# Mutating a nanobody against a TetR/AcrR family regulator

The target was a TetR/AcrR family transcriptional regulator from Alphaproteobacteria, possibly just one domain of it: MARTIAKDHDAKRAHILKTAARVFAEEGFARASMNQLARACGISKANIYHYYDSKDALLFDILDSYLSELRDRICELPAAGIAAEARLRAIVLETLLAYEGMDHEHKIQTEGIPLLPEDRQRILRGYQRQMVAALGAALSGVAPQVFAGDPRKLRAATMSVFGMLNWFYMWNRSADRAAREEYADLVTALTLNGVRGL

The starting nanobody was: QVQLQESGGGLVQPGGSLRLSCAASGSISDIRYMGWYRQAPGKQREPVAISLREGFGLYAEPVKGRFTISRDNAQNKVYLQMNSLKPEDTAVYYCWLKIRGRKPSSWGQGTQVTVSS

Modelled complex:
């Protein structure tokens, strides 16, 4: 009984988050209303307010759920005993696979984070910094001499890799798992061969 | 809260094969990673193979090409097929898992693998 009620609540919350991400991505955050969100979710206005006091709270939970999961997938990968090249490939692949089915969340994060209060922005950008640090560590491991004593070059290379990963949804919106695996191999190969030529 | 039960270890000749199995039970809701670590006498515990998901594994360099990890999410089991075994593979092999939510890693009790004539 208690587990079933909690599970139903979590499922409704997940449905609200998924639906709201779509509405925010398609309509824009400013144009969307809690009434529209309730109708899109197939629930009453009173019911949606049971879960979220405002659009801001809803937007934060969408982005917090999305970015914390990305951070966990990347940062919880084992590092010790695994070759840096294999770790780089794993980070690239896990990122692309985590993006599957998340195009709306991905789209709204860039425009949405600045709309939130500063303390909430700090939380969300913290997740992003952790992911950047993990990829940067993998790049340093692959080509330590290239990046030795040059943190600006390492950051630029790291952000360039994320640039390739973050842009993927814009030009391959129907990508399935196989396409994401293929692209992960391409990005990895470009990155490995590119950093070795620096 | 999480219980990990390994099986399949034993004594085998060089060049032989073993298949390790691990079943997870208890307070398991969302398993993120499962895998195998090993510890030889006098050495630190080291990763052997990590299953990121069904059909995708990471391997330590000494075992790449010889070991294959597989995972059954429906039964919460992970397997390690160990082929072309060498004496340096002799170790206690530990099942390992990570649950979502930044919880500590969970470990099995270990199973001995001995590769010897």
């Amino acid at each position: 009984m208690a587990r079933t009620i909690a599970k139903d609540h979590d499922a409704k919350r997940a449905h609200i988050l998924k639906t709201a991400a779509r509405v925010f991505a398609e309509e824009g955050f400013a144009r969307a209303s809690m009434n529209q969100l309730a109708r899109a979710c197939g629930i009453s206005k009173a019911n949606i307010y049971h879960y979220y006091d405002s659009k801001d709270a809803l937007l934060f939970d969408i982005l917090d759920s999305y970015l914390s999961e990305l951070r966990d997938r990347i940062c919880e990968l084992p590092a010790a005993g695994i070759a840096a090249e294999a770790r780089l490939r794993a980070i690239v692949l896990e990122t692309l696979l985590a993006y599957e089915g998340m195009d709306h969340e991905h789209k709204i994060q860039t425009e949405g984070i600045p709309l939130l209060p500063e303390d909430r922005q700090r939380i969300l950008r913290g997740y992003q910094r952790q992911m950047v640090a993990a990829l940067g560590a993998a790049l340093s491991g692959v080509a330590p001499q290239v990046f030795a004593g040059d943190p600006r070059k390492l950051r630029a290379a790291t952000m360039s890799v994320f640039g390739m990963l973050n842009w993927f949804y814009m030009w391959n919106r129907s990508a399935d798992r196989a396409a994401r695996e293929e692209y992960a191999d391409l990005v990895t190969a470009l990155t490995l061969n590119g950093v070795r030529g620096l | 809260q999480v219980q990990l039960q390994e099986s399949g270890g034993g004594l085998v000749q060089p060049g032989g094969s073993l298949r390790l199995s691990c079943a997870a039970s208890g307070s398991i809701s969302d398993i993120r990673y499962m895998g195998w670590y090993r510890q030889a006498p006098g050495k630190q515990r080291e990763p052997v193979a990590i299953s990121l998901r069904e059909g995708f594994g990471l391997y330590a360099e000494p075992v790449k090409g010889r070991f294959t990890i597989s995972r059954d999410n429906a039964q919460n089991k992970v397997y390690l097929q160990m082929n072309s075994l060498k004496p340096e593979d002799t170790a206690v092999y530990y099942c390992w898992l990570k649950i979502r939510g930044r919880k500590p890693s969970s470990w099995g009790q270990g199973t001995q693998v001995t590769v010897s004539s």

The site was mostly helical. On the target, one helix presented Glu69, Asp72, Arg73 and Glu76, a loop ran from Leu77 to Ala83, and the next helix offered Arg89, Ala90, Leu93, Glu94 and Leu97, with Arg177 nearby. The nanobody's CDR1 and CDR3 faced the charged first helix, while CDR2 and some framework covered the rest.

All structures were predicted and all outcomes computed from their interfaces, with nothing measured. Numbering is sequential along each chain, rather than Kabat or IMGT. Each mutant was built on and compared with the reference, meaning the best design up to that point.

## CDR2 and the charged positions around it

The first mutation was Phe56Tyr in CDR2, where the phenylalanine rested against the target's Arg89 and Leu93. The mutant ranked better and became the reference. Tyrosine kept both contacts and added a hydrogen bond to Arg89. Its hydroxyl probably gave the polar end of the arginine a partner while the ring went on covering the leucine.

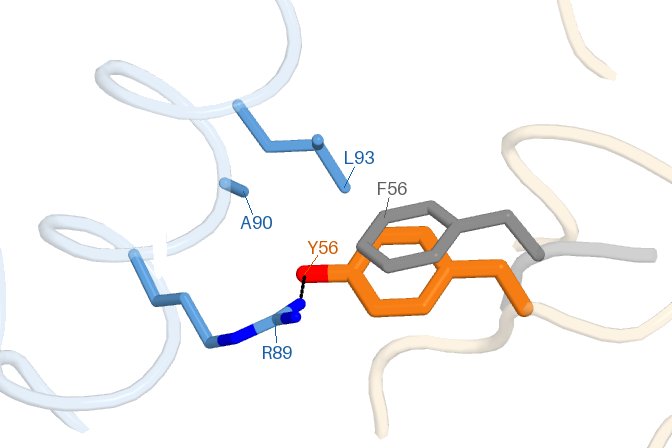
Phe56Tyr beside target Arg89, Ala90 and Leu93, with the old side chain in gray, the new one in orange and target residues in blue. In every panel, a dashed line is a polar contact in that particular model; the description keeps to bonds found in a majority of the models.

Next came Arg32Phe in CDR1, with Arg53Asn and Tyr59Phe in CDR2. Arg32 had formed salt bridges with target Glu69 and Glu76 while lying against Arg73. Arg53 had paired with target Glu94 and touched Leu97, close to the positive Arg73 and Arg177, and Tyr59 had only grazed the target's Ile82. This combination ranked worse. Phe32 lay against Glu69 and Arg73, Asn53 just reached Arg177, and Phe59 still skimmed Ile82. Losing the salt bridges was a plausible cost, though no single mutation could be blamed.

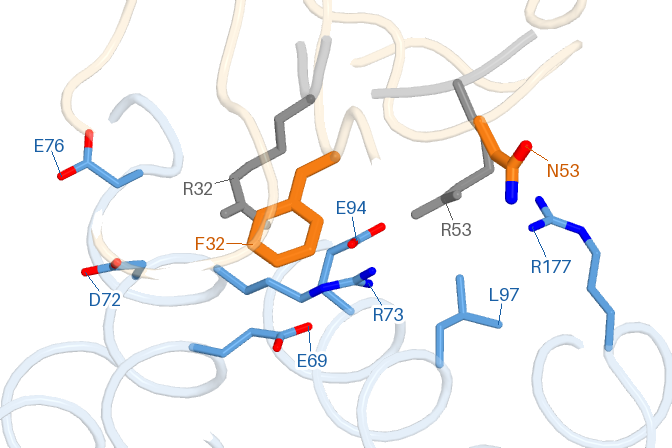
Arg32Phe and Arg53Asn with target Glu69, Arg73, Glu76, Glu94 and Arg177.

Leu52Phe and Tyr59His in CDR2 were then combined with Arg102Ala in CDR3. Leu52 had sat against target Leu77 and Glu94, Tyr59 at the edge of Ile82, and Arg102 in a salt bridge with Asp72, near Arg71. The result ranked worse than the reference. Phe52 added a contact with target Ala90, His59 stayed marginal, and Ala102 made no lasting contact. The binder also lost its Arg32 bridge to Glu76 and its Tyr56 hydrogen bond to Arg89, although Tyr56 found target Glu181 instead. Either the bulkier ring or the missing charge could have unsettled the fit.

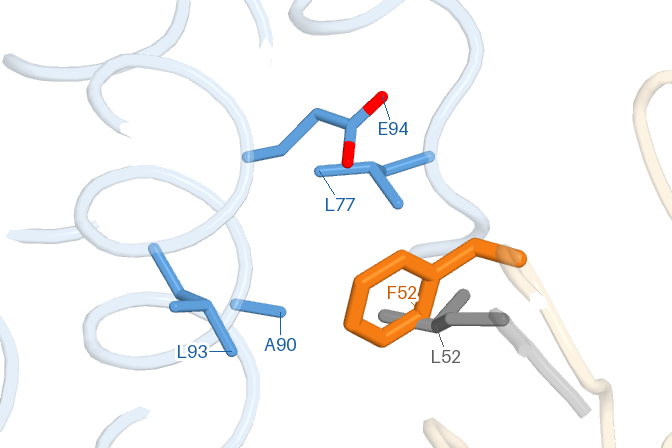
Leu52Phe among target Leu77, Ala90, Leu93 and Glu94.

## CDR1 and CDR3 along the charged helix

Another mutant carried Tyr33Trp in CDR1 and Arg100Lys and Pro104Glu in CDR3. Tyr33 had hydrogen-bonded to the backbone of target Arg73 and leaned on Glu76 and Leu77. Arg100 had a salt bridge with target Glu69, and Pro104 had no regular partner. The mutant ranked better, so all three mutations were carried forward.

Trp33 gave up the hydrogen bond but spread across Arg73, Glu76 and Leu77. Lys100 only brushed Glu69, Glu104 made no lasting contact, and binder Arg32 lost its bridge to Glu76. The broad indole covering the end of the helix was the most visible explanation, but the gain belonged to the group.

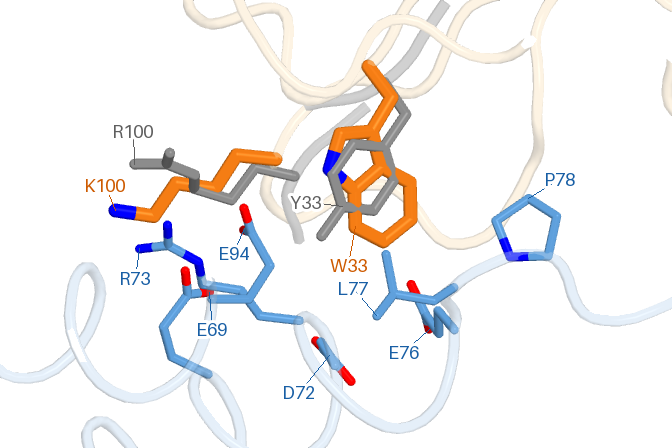
Tyr33Trp and Arg100Lys with target Glu69, Arg73, Glu76 and Leu77.

Arg32Leu was then tested alone. In the new reference, Arg32 bridged to target Glu69 and lay alongside Arg73 despite their shared charge. The mutant ranked far worse. Leucine still touched Arg73 but could not pair with Glu69, and binder Arg53 swapped its salt bridge from target Glu94 to Glu181. The pairing with Glu69 apparently outweighed any repulsion from Arg73.

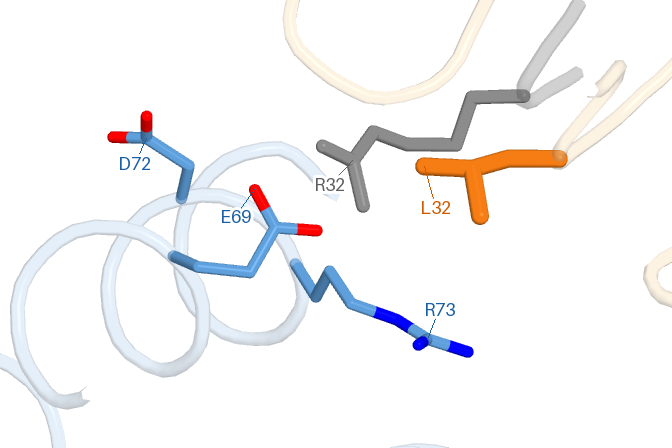
Arg32Leu facing target Glu69, Asp72 and Arg73.

Arg32Leu appeared again with Leu52Val in CDR2 and Lys98Pro in CDR3. These replaced the side chains that bridged to target Glu69, rested on Leu77 and Glu94, and bridged to Glu76, respectively. Together they ranked far worse. Leu32 touched target Asp72, Val52 kept the leucine's partners, and both made backbone hydrogen bonds to Arg73, while Pro98 had no lasting contact. Stripping positive charge from opposite an acidic helix face probably hurt. Since Arg32Leu had been so costly alone, little could be concluded about the other two.

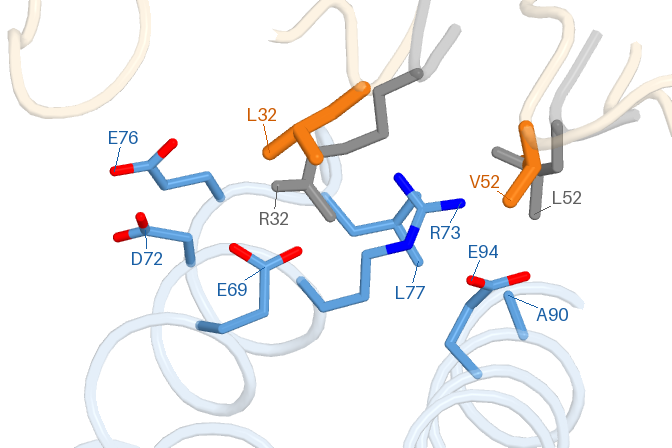
Arg32Leu and Leu52Val with target Glu69, Asp72, Arg73, Leu77 and Glu94.

## Position 52, between the helices

Leu52Phe was next made by itself, at the spot where leucine met target Leu77 and Glu94. It ranked far worse than the reference. Phenylalanine touched the same residues, but nearby binder Tyr56 gained a contact with target Leu97 and lost its hydrogen bond to Arg89. The ring may have been too large or rigid for the space, displacing its neighbors.

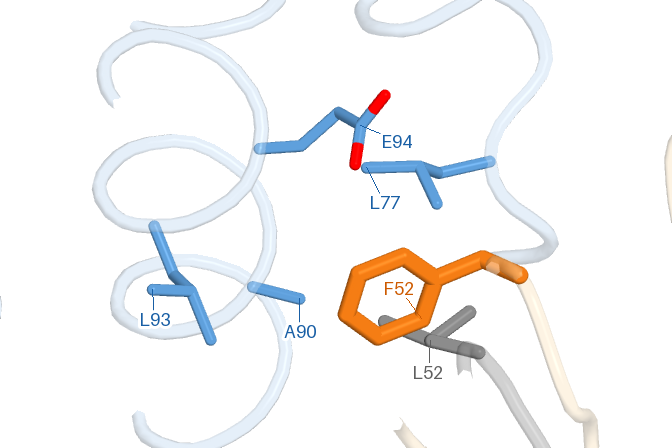
Leu52Phe between target Leu77 and Glu94, with Ala90 and Leu93 nearby.

Arg32Lys and Leu52Ile came as a pair, altering the partner of target Glu69 and the side chain against Leu77 and Glu94. Here the ranking was far worse. Lys32 touched target Arg73 and bridged to Glu76 instead of Glu69, while Ile52 met Ala90 and Glu94 but left Leu77. Charge and hydrophobicity had been preserved, so reach and branching probably mattered at one or both positions.

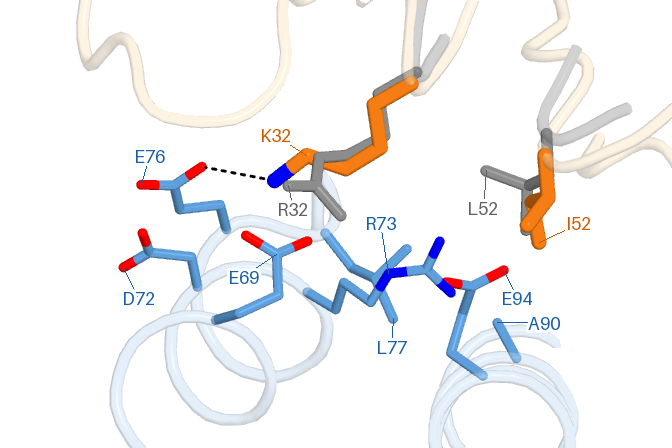
Arg32Lys and Leu52Ile with target Glu69, Arg73, Glu76, Leu77, Ala90 and Glu94.

## The margins of CDR1 and CDR2

Ile28Thr in CDR1 and Gly57Ala in CDR2 changed residues that had no consistent contact with the target. The pair ranked better and was adopted as the reference. Neither new residue made a lasting contact either, so the contacts did not explain the gain. Alanine restricts a backbone more than glycine and might have steadied CDR2, but that was only a guess.

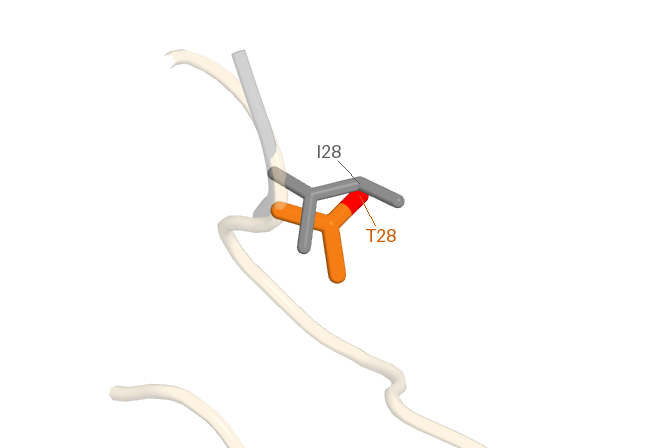
Ile28Thr, with no target residue close enough to be drawn.

## Position 56 and its surroundings

The reversion Tyr56Phe was combined with Lys100Asp and Gly101Tyr in CDR3. Tyr56 had hydrogen-bonded to target Arg89 and covered Leu93, Lys100 had lightly touched Glu69, and Gly101 had no regular partner. This mutant ranked worse. Phe56 contacted Arg89, Ala90 and Leu93 without the hydrogen bond, Asp100 put a negative charge near Glu69, and Tyr101 found nothing to hold. The missing hydroxyl fitted the first mutant's result, and charge repulsion may have added to the cost.

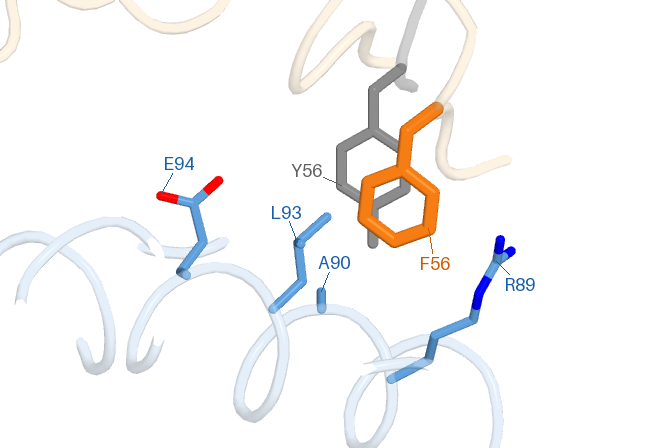
Tyr56Phe beside target Arg89, Ala90 and Leu93.

Tyr56Trp came with Tyr59Asn and Arg102Tyr. Tyr56 had its contacts with target Arg89 and Leu93, Tyr59 skimmed Gly81 and Ile82, and Arg102 by now had no stable partner. The set ranked worse. Trp56 lay over Arg89, Ala90 and Leu93 but made no hydrogen bond, Asn59 grazed Ile82, and Tyr102 remained unengaged. A larger ring seemed no substitute for the hydroxyl, although the other mutations could have contributed.

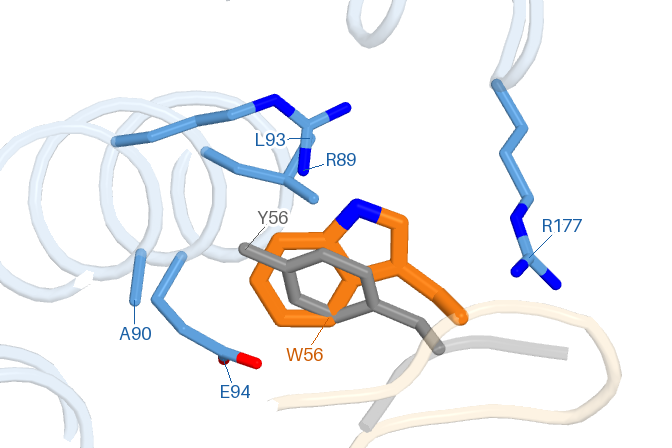
Tyr56Trp with target Arg89, Ala90, Leu93 and Glu94.

Leu52Tyr, Tyr56Val and Tyr59Phe all fell within CDR2. Leu52 had rested on target Leu77, Tyr56 had engaged Arg89 and Leu93, and Tyr59 had bordered Gly81 and Ile82. The mutant ranked far worse. Tyr52 left Leu77 and scarcely reached target Glu94, Val56 kept only Leu93, and Phe59 stayed peripheral. Binder Arg53 lost its salt bridge, and framework Glu61 lost its backbone hydrogen bond to target Gly81 and its contact with Ala83. Such scattered losses suggested that this whole side of the nanobody sat less snugly.

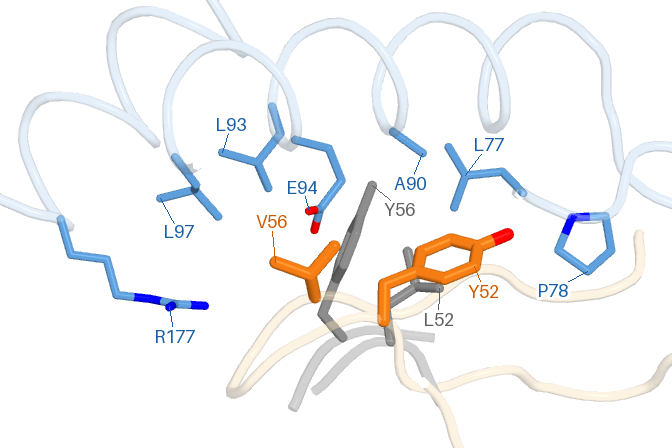
Tyr56Val and Leu52Tyr with target Leu77, Ala90, Leu93 and Glu94.

## Positions 33 and 53, on either side of target Arg73

Trp33Tyr and Tyr56Phe, both reversions, were joined by Arg53Tyr. Trp33 had covered target Arg73, Glu76 and Leu77, Arg53 had bridged to Glu94 near Arg73 and Arg177, and Tyr56 had engaged Arg89 and Leu93. Against the reference, this ranked far worse. Tyr33 regained its hydrogen bond to the Arg73 backbone and touched Glu76, Leu77 and Glu94. Tyr53 met target Leu97 and Arg177 and hydrogen-bonded to Glu181, while Phe56 lost the bond to Arg89. The new contacts apparently could not make up for the indole and the hydroxyl, though Tyr53 was never tested alone.

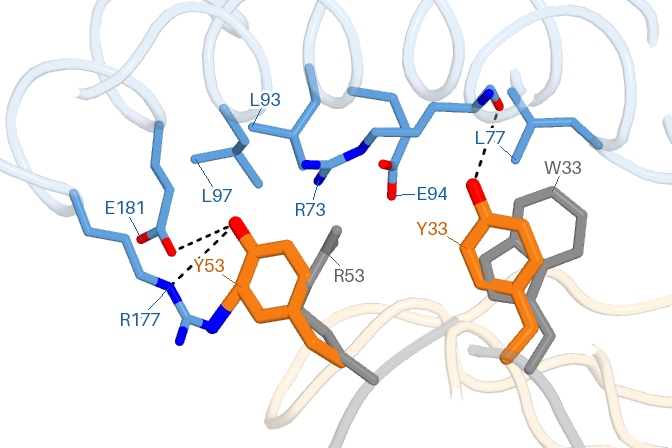
Trp33Tyr and Arg53Tyr with target Arg73, Leu77, Glu94, Leu97, Arg177 and Glu181.

Arg53Thr, on its own, replaced the arginine that paired with target Glu94 close to Arg73 and Arg177. It ranked about the same, and the reference stayed. Threonine touched target Leu97, and both the salt bridge and the neighboring Tyr56 hydrogen bond to Arg89 disappeared. Relief from the nearby positive charges may have offset those losses, so neither interaction looked indispensable.

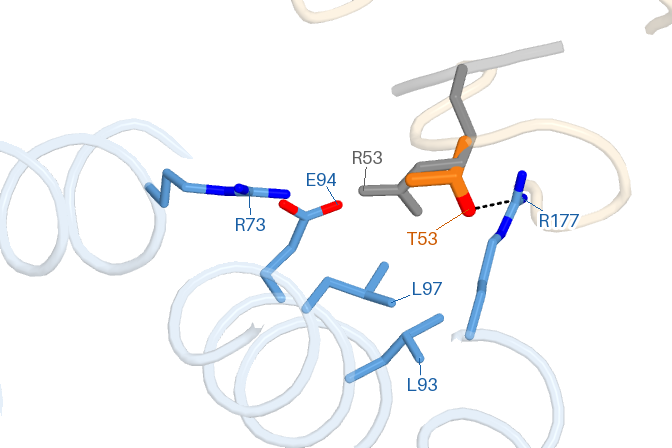
Arg53Thr with target Arg73, Glu94, Leu97 and Arg177.

Trp33Lys was also a single mutation, removing the ring that lay across target Arg73, Glu76 and Leu77. The mutant ranked far worse. Lysine hydrogen-bonded to the backbone of target Asp72 and Glu76 but reproduced none of the ring's packing. Even beside acidic residues, this position seemed to need a broad, flat surface more than a positive charge.

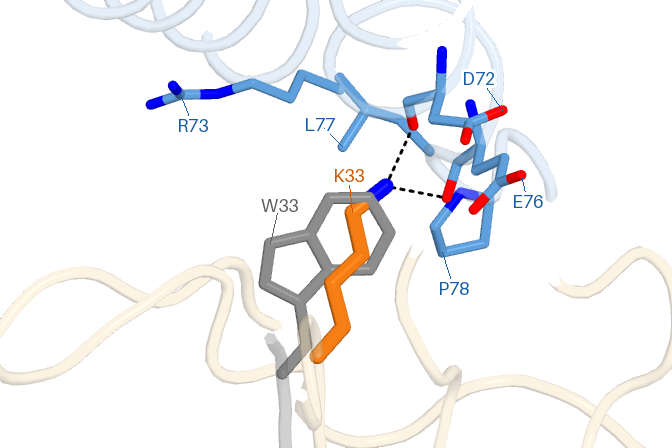
Trp33Lys with target Asp72, Arg73, Glu76 and Leu77.

## What this target wants from a binder

The best design carried Ile28Thr, Tyr33Trp, Phe56Tyr, Gly57Ala, Arg100Lys and Pro104Glu. It ranked far better than the start, with a confidently predicted interface.

Its sequence was: QVQLQESGGGLVQPGGSLRLSCAASGSTSDIRWMGWYRQAPGKQREPVAISLREGYALYAEPVKGRFTISRDNAQNKVYLQMNSLKPEDTAVYYCWLKIKGRKESSWGQGTQVTVSS

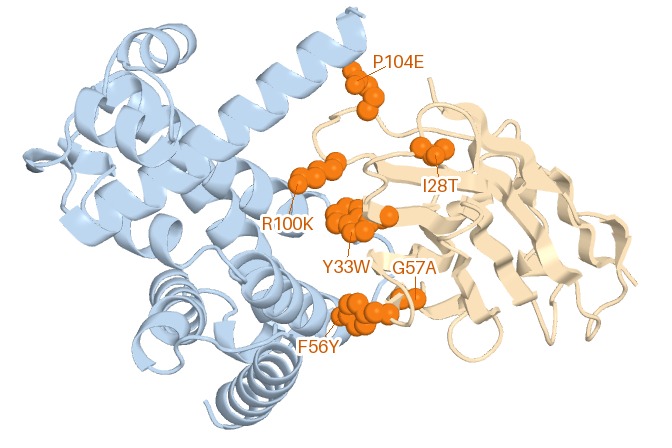
The whole final complex, with the target in pale blue, the nanobody in pale orange and side chains that differ from the start as orange spheres.

The predictions favored arginine at binder position 32 to reach target Glu69, and tryptophan at 33 to cover Arg73, Glu76 and Leu77. They favored leucine at 52 against target Leu77, and tyrosine at 56 to cover Leu93 and hydrogen-bond to Arg89. Single mutations supported each choice, although only against some of the alternatives.

Binder Lys98 paired with target Glu76 but was never changed alone. Binder Pro47, Ile50, Leu58 and Glu61 held the target's loop and the adjoining helix and were never varied. Position 53 accepted threonine as readily as arginine.

The predictions disfavored losing the Glu69 salt bridge from position 32, trading the ring at 33 for lysine, and putting an aromatic residue at 52. On weaker evidence from combined mutations, they also argued against valine or isoleucine at 52, a side chain without the hydroxyl at 56, and an acidic residue at 100 near target Glu69.